Interviewer: What is the target?

Designer: It is an AlpA family phage regulatory protein from Mesorhizobium, possibly just one domain of it. The site lies mostly on strands, with some loop and helix residues.

Interviewer: The target sequence is: MVYDAGQAHIPSNSPRAHFLPASLVAERYSISLMTLWRWLRSDLGFPKPLYIGRNRYWLESDLATWEETRRAGSGLVQKGCHQ

The starting nanobody, numbered sequentially rather than by an antibody scheme, is: QVQLQESGGGLVQAGGSLRLSCAASGSISSIKAMGWYRQAPGKEREFVAGIVGGIIEHYADSVKGRFTISRDNAKNTVYLQMNSLKPEDTAVYYCAVSTRLGVNINKASGSGAFYWGQGTQVTVSS

Backbone model:
């Protein structure tokens, strides 16, 4: 959608896939790395990282989707009355 | 479905250079990471280099400082620049991509999580 006269629409081949290391994910939720590790083992449905070397990386869009799912799921309306 | 085609292999003398290319096609929007692996005769396949998000590079210790991985997002192609080649680098080199998270790039583990090229032979003579 284009409506801004002061902003050029640049064809988006630029990467918008942002991968966050564990430290930034922990900071995002104001938790410790230990708590983040516990989240990965829990029933929260927390997004799985990609492992390379000794590092773990999360796709930022997965985190955003999980956050939305948590907000919607707390009301239970999304689970029981769909189709 | 992702299809991969490697190119750029060949015969080179020790100390020489080669640049491998891996072009991806098909459902390429699902690709999360790309990597290079190699298998020498009689040996297990081993990780060489990987790139995540087009930025995060990781290399096996045996190739650090000699090999460089890069990605051209516009061409959906990953490259492996191999400099200062040694006879020990002789192998079939495979490109692979992961379309899922929760996988280990170094091990390329997870059936159905990786798509593989057919491989390109690199032979380094003394």
């Amino acid at each position: 959608m284009v409506y801004d006269a002061g902003q050029a629409h640049i064809p988006s081949n630029s990467p918008r896939a942002h991968f966050l290391p564990a430290s930034l994910v922990a900071e995002r939720y104001s938790i410790s790395l230990m708590t983040l590790w516990r989240w990965l083992r829990s029933d929260l449905g927390f997004p799985k990282p990609l492992y390379i070397g000794r590092n773990r990386y999360w796709l930022e869009s997965d985190l955003a989707t999980w956050e939305e799912t948590r907000r919607a799921g707390s009301g239970l309306v999304q689970k029981g009355c769909h189709q | 479905q992702v299809q991969l085609q490697e190119s750029g292999g060949g015969l080179v003398q020790a100390g020489g250079s080669l640049r491998l290319s891996c072009a991806a096609s098909g459902s390429i929007s699902s690709i999360k990471a790309m990597g290079w692996y190699r298998q020498a005769p009689g040996k297990e396949r081993e990780f060489v280099a990987g790139i995540v998000g087009g930025i995060i590079e990781h290399y096996a210790d045996s190739v650090k400082g000699r090999f460089t991985i890069s990605r051209d997002n516009a061409k959906n192609t990953v490259y492996l620049q191999m400099n200062s080649l040694k006879p020990e680098d002789t192998a079939v080199y495979y490109c692979a991509v992961s379309t899922r998270l929760g996988v280990n790039i170094n091990k390329a583990s997870g059936s159905g999580a990786f798509y593989w090229g057919q491989g390109t032979q690199v032979t380094v003579s003394s």

How does it bind?

Designer: It has no reliably predicted pose. All the structures and outcomes here come from computation, not measurement. The start serves as the current lead, and each design is made from whichever lead stands at the time.

Interviewer: What does K32F+V52A+L101P do?

Designer: It scores below the start. These substitutions span all three binding loops, CDR1 to CDR3, but neither design has a trustworthy pose, so contacts cannot say why.

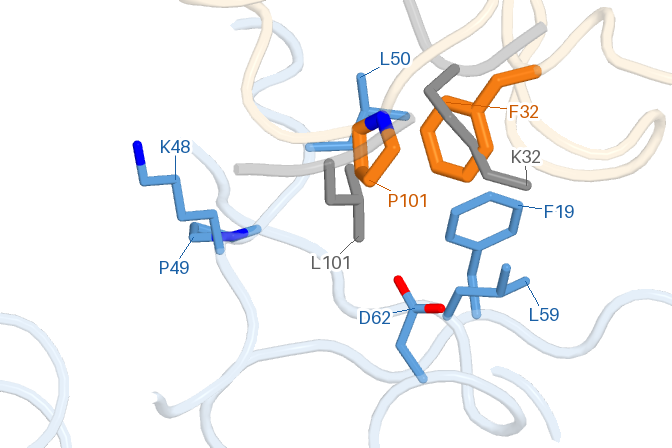
L101P and K32F near target Phe19, Leu50 and Leu59, with old side chains gray, new ones orange and target residues blue. The close-ups each come from a single predicted structure, whose polar contacts are dashed; a bond that most other predictions lack is treated as absent in the text.

Interviewer: And G53D+I56T+N104Q?

Designer: That is expected to hurt. CDR2 becomes more polar and a CDR3 amide lengthens, while the pose remains uncertain.

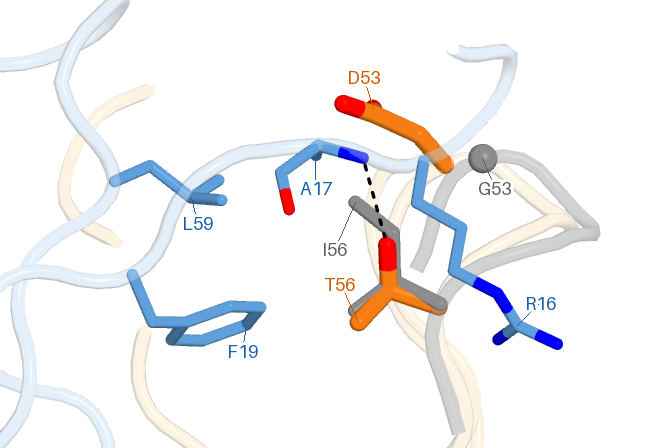
I56T and G53D near target Arg16, Ala17 and Phe19, with the old binder laid onto the new pose.

Interviewer: What about V52I+L101P+N106G?

Designer: It scores below the start, again without a dependable pose. Proline restricts the CDR3 backbone and glycine loosens it, but I cannot separate the three effects.

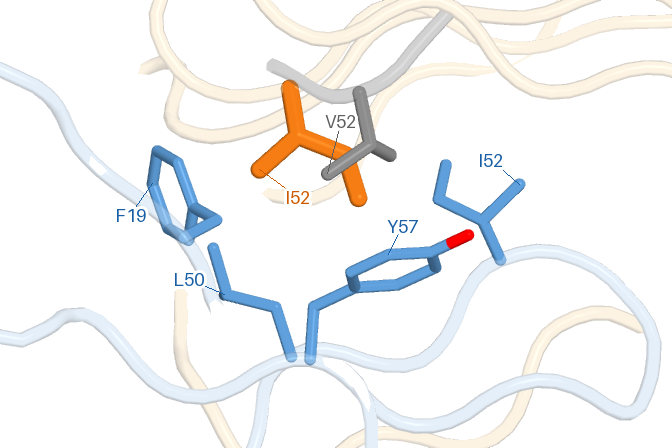
V52I beside target Phe19, Leu50, Ile52 and Tyr57.

Interviewer: How does G50A+R100K+N104D fare?

Designer: The modelled interface improves, and this becomes the current lead. A pose emerges in which CDR3 makes backbone hydrogen bonds to target Pro49 and Tyr51. The new residues hardly participate: binder Ala50 has no consistent contact, Lys100 grazes target Leu50, and Asp104 grazes target Tyr51. Any benefit may be indirect, through loop shape.

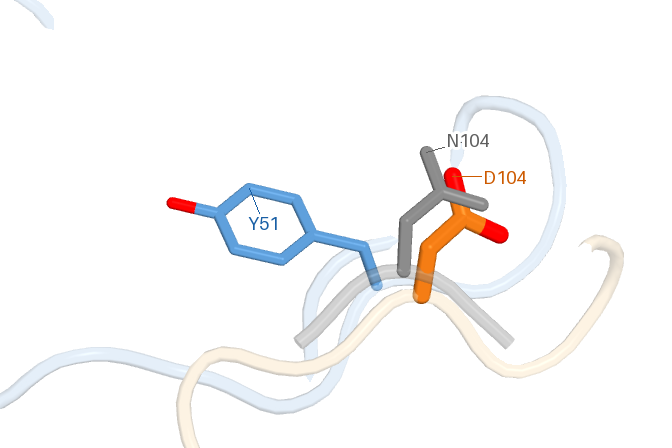
N104D beside target Tyr51.

Interviewer: What happens with G102D+V103T+I105T?

Designer: The modelled interface deteriorates sharply, and the pose becomes unreliable. In the lead, binder Gly102 bonds backbone to backbone with target Pro49, as Val103 and Ile105 do with target Tyr51. Ile105 also rests against target Tyr51 and Ile52. Polar replacements may weaken that packing or unsettle the paired backbones.

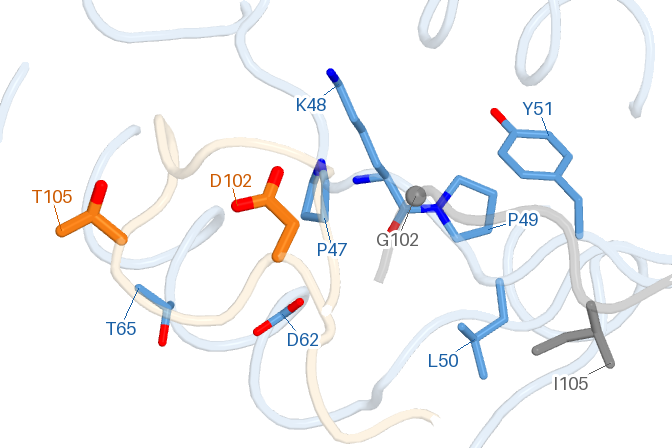
I105T and G102D near target Pro49, Leu50 and Tyr51, with the variant laid onto the earlier pose.

Interviewer: And G53W+G102V+I105L?

Designer: That is predicted to destabilize the complex greatly, and no clear pose survives. Binder Gly53 lies close to target Ala17 and Phe19, where tryptophan may not fit. The other two substitutions reshape residues that pair with the target backbone, so any of the three could be responsible.

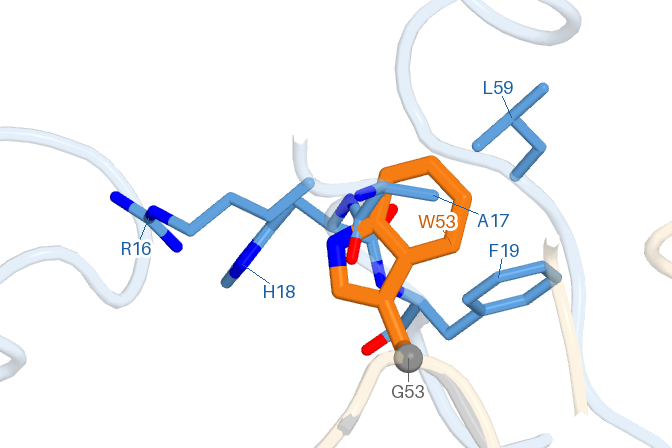
G53W near target Arg16, Ala17 and Phe19, with the variant laid onto the earlier pose.

Interviewer: What comes of L101M+G102N+N106L?

Designer: It scores far above the current lead and replaces it. Binder Leu101 contacts target Phe19, Leu50 and Leu59; the longer, more flexible methionine keeps those and adds Pro49 and Trp58. Binder Asn102 retains the backbone bond to target Pro49 and also meets Lys48. At binder position 106, leucine gives up asparagine's hydrogen bond to the target Gly53 backbone and packs against target Ile52 and Gly53. Broader packing plausibly explains the gain, though the three share the credit.

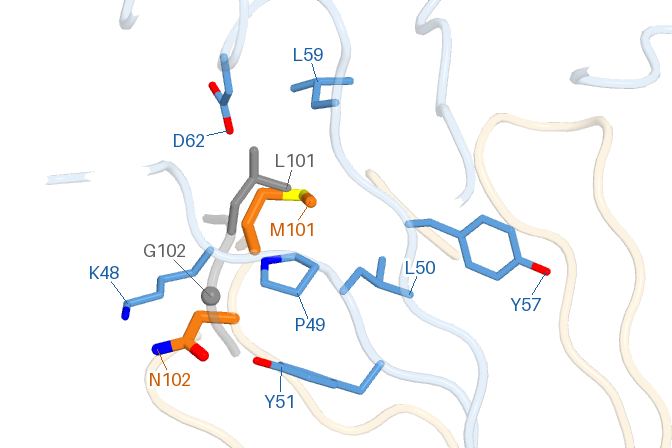
L101M and G102N near target Lys48, Pro49, Leu50 and Leu59.

Interviewer: How about I55L+I56A+M101G?

Designer: That is expected to hurt badly, and the pose is no longer dependable. Glycine removes the binder's Met101 side chain from its hydrophobic patch, and alanine shortens Ile56, which leans on target Tyr57. Binder Ile55 has no regular partner, so lost packing at the other two is the likelier cause.

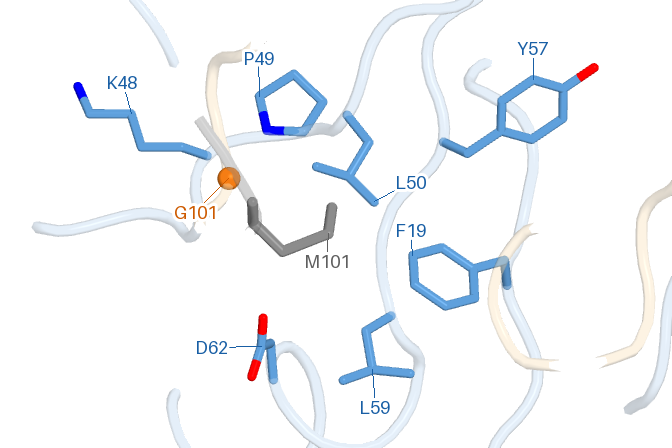
M101G near target Phe19, Pro49, Leu50 and Leu59.

Interviewer: What does I56L+H58Y give?

Designer: A design that scores far below the current lead, with an uncertain pose. Both original CDR2 residues contact target Tyr57. Binder His58 also hydrogen bonds to it and touches target Ile52 and Asn55. A larger ring or a differently branched neighbour may spoil that fit.

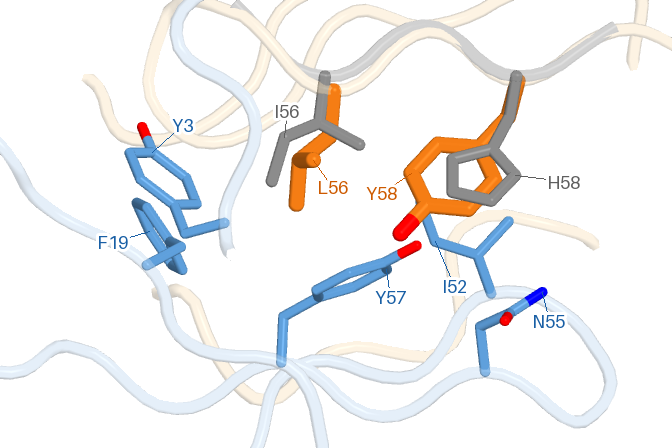
H58Y and I56L near target Ile52, Asn55 and Tyr57, with the variant laid onto the earlier pose.

Interviewer: And S98V alone?

Designer: It is predicted to stabilize the complex, so it is carried forward. Binder Ser98, at the base of CDR3, has no lasting target contact, and valine only brushes target Leu50. That explains little, although valine's preference for extended backbone might support the loop.

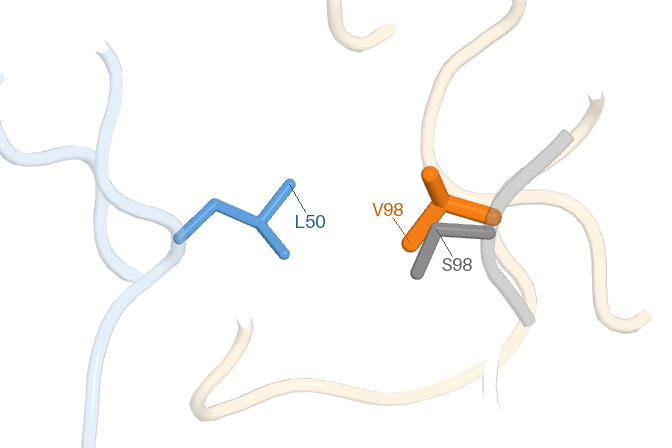
S98V beside target Leu50.

Interviewer: What about H58T?

Designer: The modelled interface deteriorates severely. Threonine hydrogen bonds to target Asn55 and Tyr57 and still packs against Tyr57, but loses histidine's packing with target Ile52 and Asn55. Binder Phe47 gains contact with target Ile52 and Gly53, and binder Val52 with Tyr57. Meanwhile, binder Ile105 loses its backbone bond to target Tyr51 and its contact with Ile52. I infer that the histidine ring helps seat the binder so that CDR3 can pair properly.

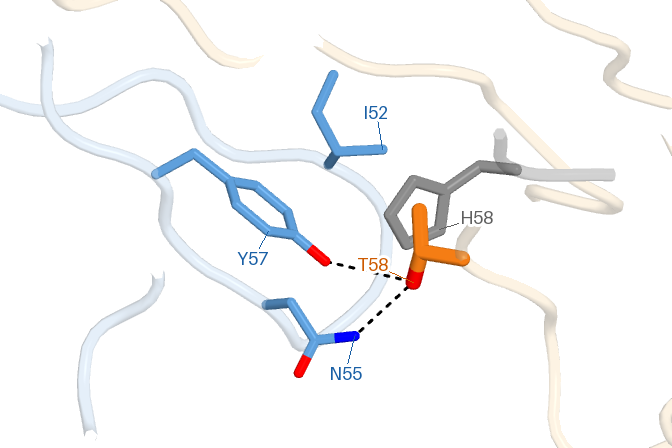
H58T beside target Ile52, Asn55 and Tyr57.

Interviewer: How does M101L+N102G+D104N compare?

Designer: It scores far below the current lead. All three restore starting residues. Binder Leu101 reaches only target Phe19 and Leu59, while Gly102 keeps its backbone bond but loses target Lys48. Binder Asn104 gains packing on target Tyr51 and a hydrogen bond to the Gly53 backbone, and binder Val52 meets target Leu50, but these apparently cannot compensate.

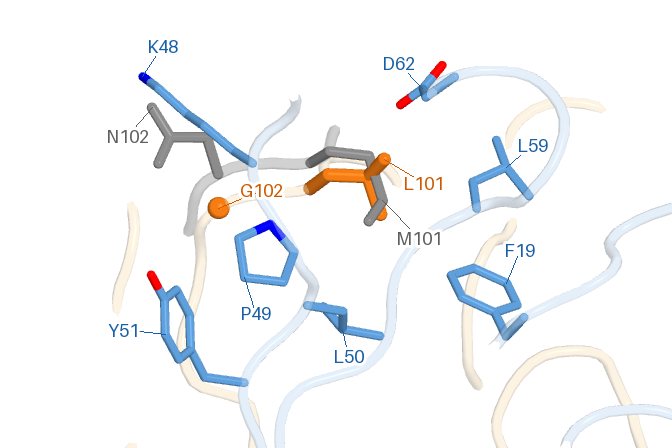
M101L and N102G near target Phe19, Lys48, Pro49, Leu50 and Leu59.

Interviewer: And M101I by itself?

Designer: It is expected to hurt. Isoleucine contacts only target Lys48, giving up methionine's whole patch, although binder Asp104 settles against target Tyr51. Both side chains are hydrophobic, so this isolated substitution suggests that reach and shape matter here.

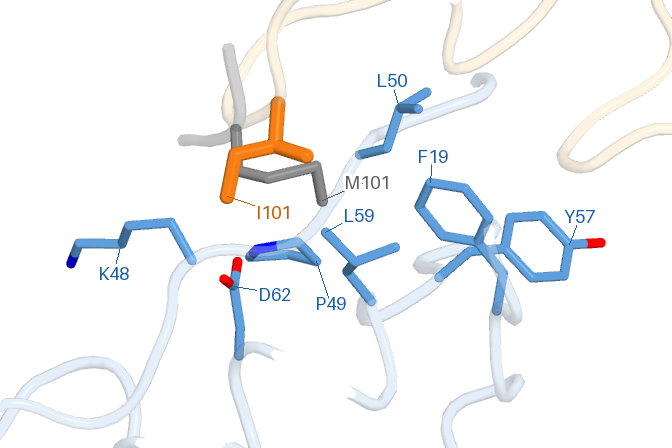
M101I near target Phe19, Lys48, Leu50 and Leu59.

Interviewer: What is the result of A33F+I55V?

Designer: The pair is predicted to destabilize the complex strongly, leaving no credible pose. In the lead, binder Ala33 in CDR1 just reaches target Leu50, and binder Ile55 skims target Arg16. Such light contacts do not explain so large a drop.

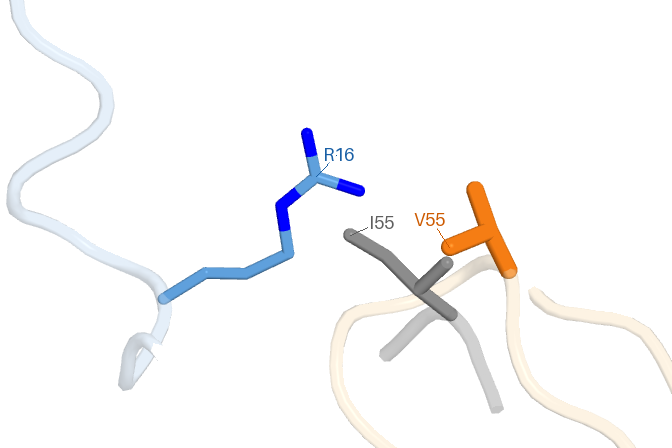
I55V beside target Arg16, with the variant laid onto the earlier pose.

Interviewer: And A33F+A50G?

Designer: The modelled interface improves, making this the current lead. Binder Phe33 lightly touches target Leu50 and Ile52, binder position 50 still has no steady partner, and binder Val52 gains packing on target Tyr57. Returning to glycine may make room for the ring. That would fit the previous design, but its I55V prevents a clean comparison.

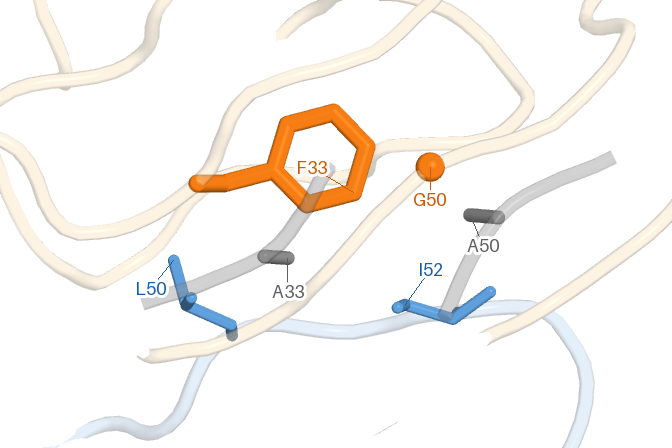
A33F and A50G near target Leu50 and Ile52.

Interviewer: What does H58V+M101I+N102R do?

Designer: It scores far below the current lead, and its placement is unreliable. It replaces binder His58 and Met101, both costly to change singly. It also puts arginine where Asn102 meets target Lys48, so like charges may repel.

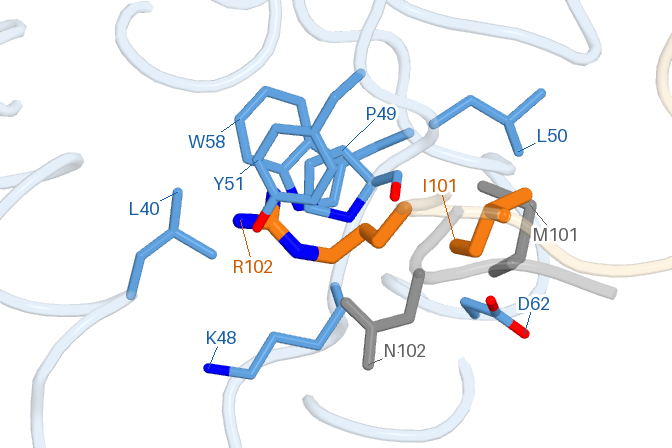
M101I and N102R near target Lys48, Pro49 and Leu50, with the variant laid onto the earlier pose.

Interviewer: How about V52A+D104Y+L106A?

Designer: The modelled interface deteriorates considerably. Binder Ala52 keeps target Phe19 but loses Tyr57, and Ala106 loses leucine's hold on target Ile52 and Gly53. Binder Lys32 also parts from target Phe19, and Met101 from Trp58. Binder Tyr104 packs against target Tyr51 more than aspartate does, but the losses seem to outweigh that.

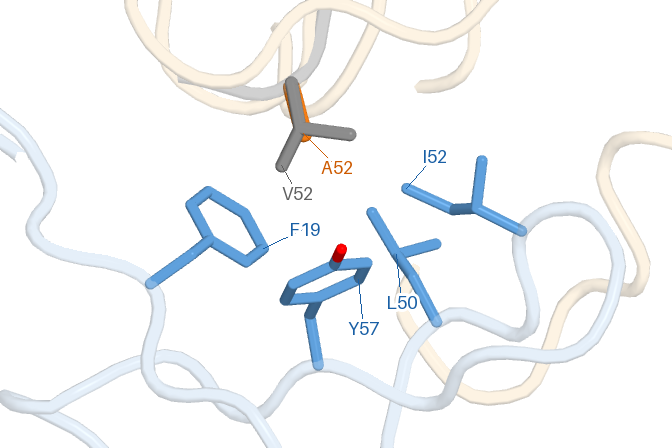
V52A beside target Phe19, Leu50, Ile52 and Tyr57.

Interviewer: Which design is best overall?

Designer: The one carrying A33F+S98V+R100K+L101M+G102N+N104D+N106L. It scores far above the start, and its interface is predicted with confidence.

Its sequence is: QVQLQESGGGLVQAGGSLRLSCAASGSISSIKFMGWYRQAPGKEREFVAGIVGGIIEHYADSVKGRFTISRDNAKNTVYLQMNSLKPEDTAVYYCAVVTKMNVDILKASGSGAFYWGQGTQVTVSS

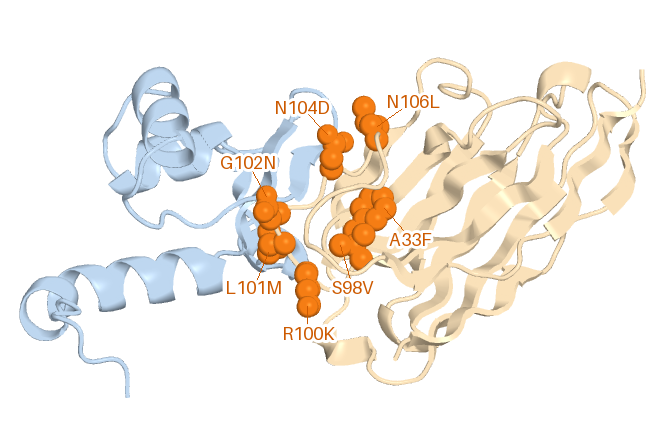
The final complex, with the target pale blue, the binder pale orange and side chains that differ from the start as orange spheres.

Interviewer: So what does this target want from a binder?

Designer: The predictions favor a CDR3 whose backbone at positions 102, 103 and 105 pairs with target Pro49 and Tyr51. Binder position 101 suits a long, flexible hydrophobe, with methionine covering target Phe19, Pro49, Leu50, Trp58 and Leu59. Beside it, binder Asn102 meets target Lys48, while the aliphatic Ile105 and Leu106 cover target Ile52.

In CDR2, they favor histidine at 58, packing and hydrogen bonding against target Tyr57, supported by binder Val52 and Ile56. Binder Lys32 against target Phe19 and Leu59, and binder Ile55 against target Arg16, complete the interface. Valine at binder 98 is favored despite little contact, as is Phe33 when paired with Gly50.

They argue against isoleucine at binder 101 and threonine at 58. With less certainty, since those substitutions come in groups, they also disfavor trimming the hydrophobic side chains to alanine or glycine and placing charge at 102. An extra hydrogen bond is not expected to help if packing or backbone pairing is lost along the way.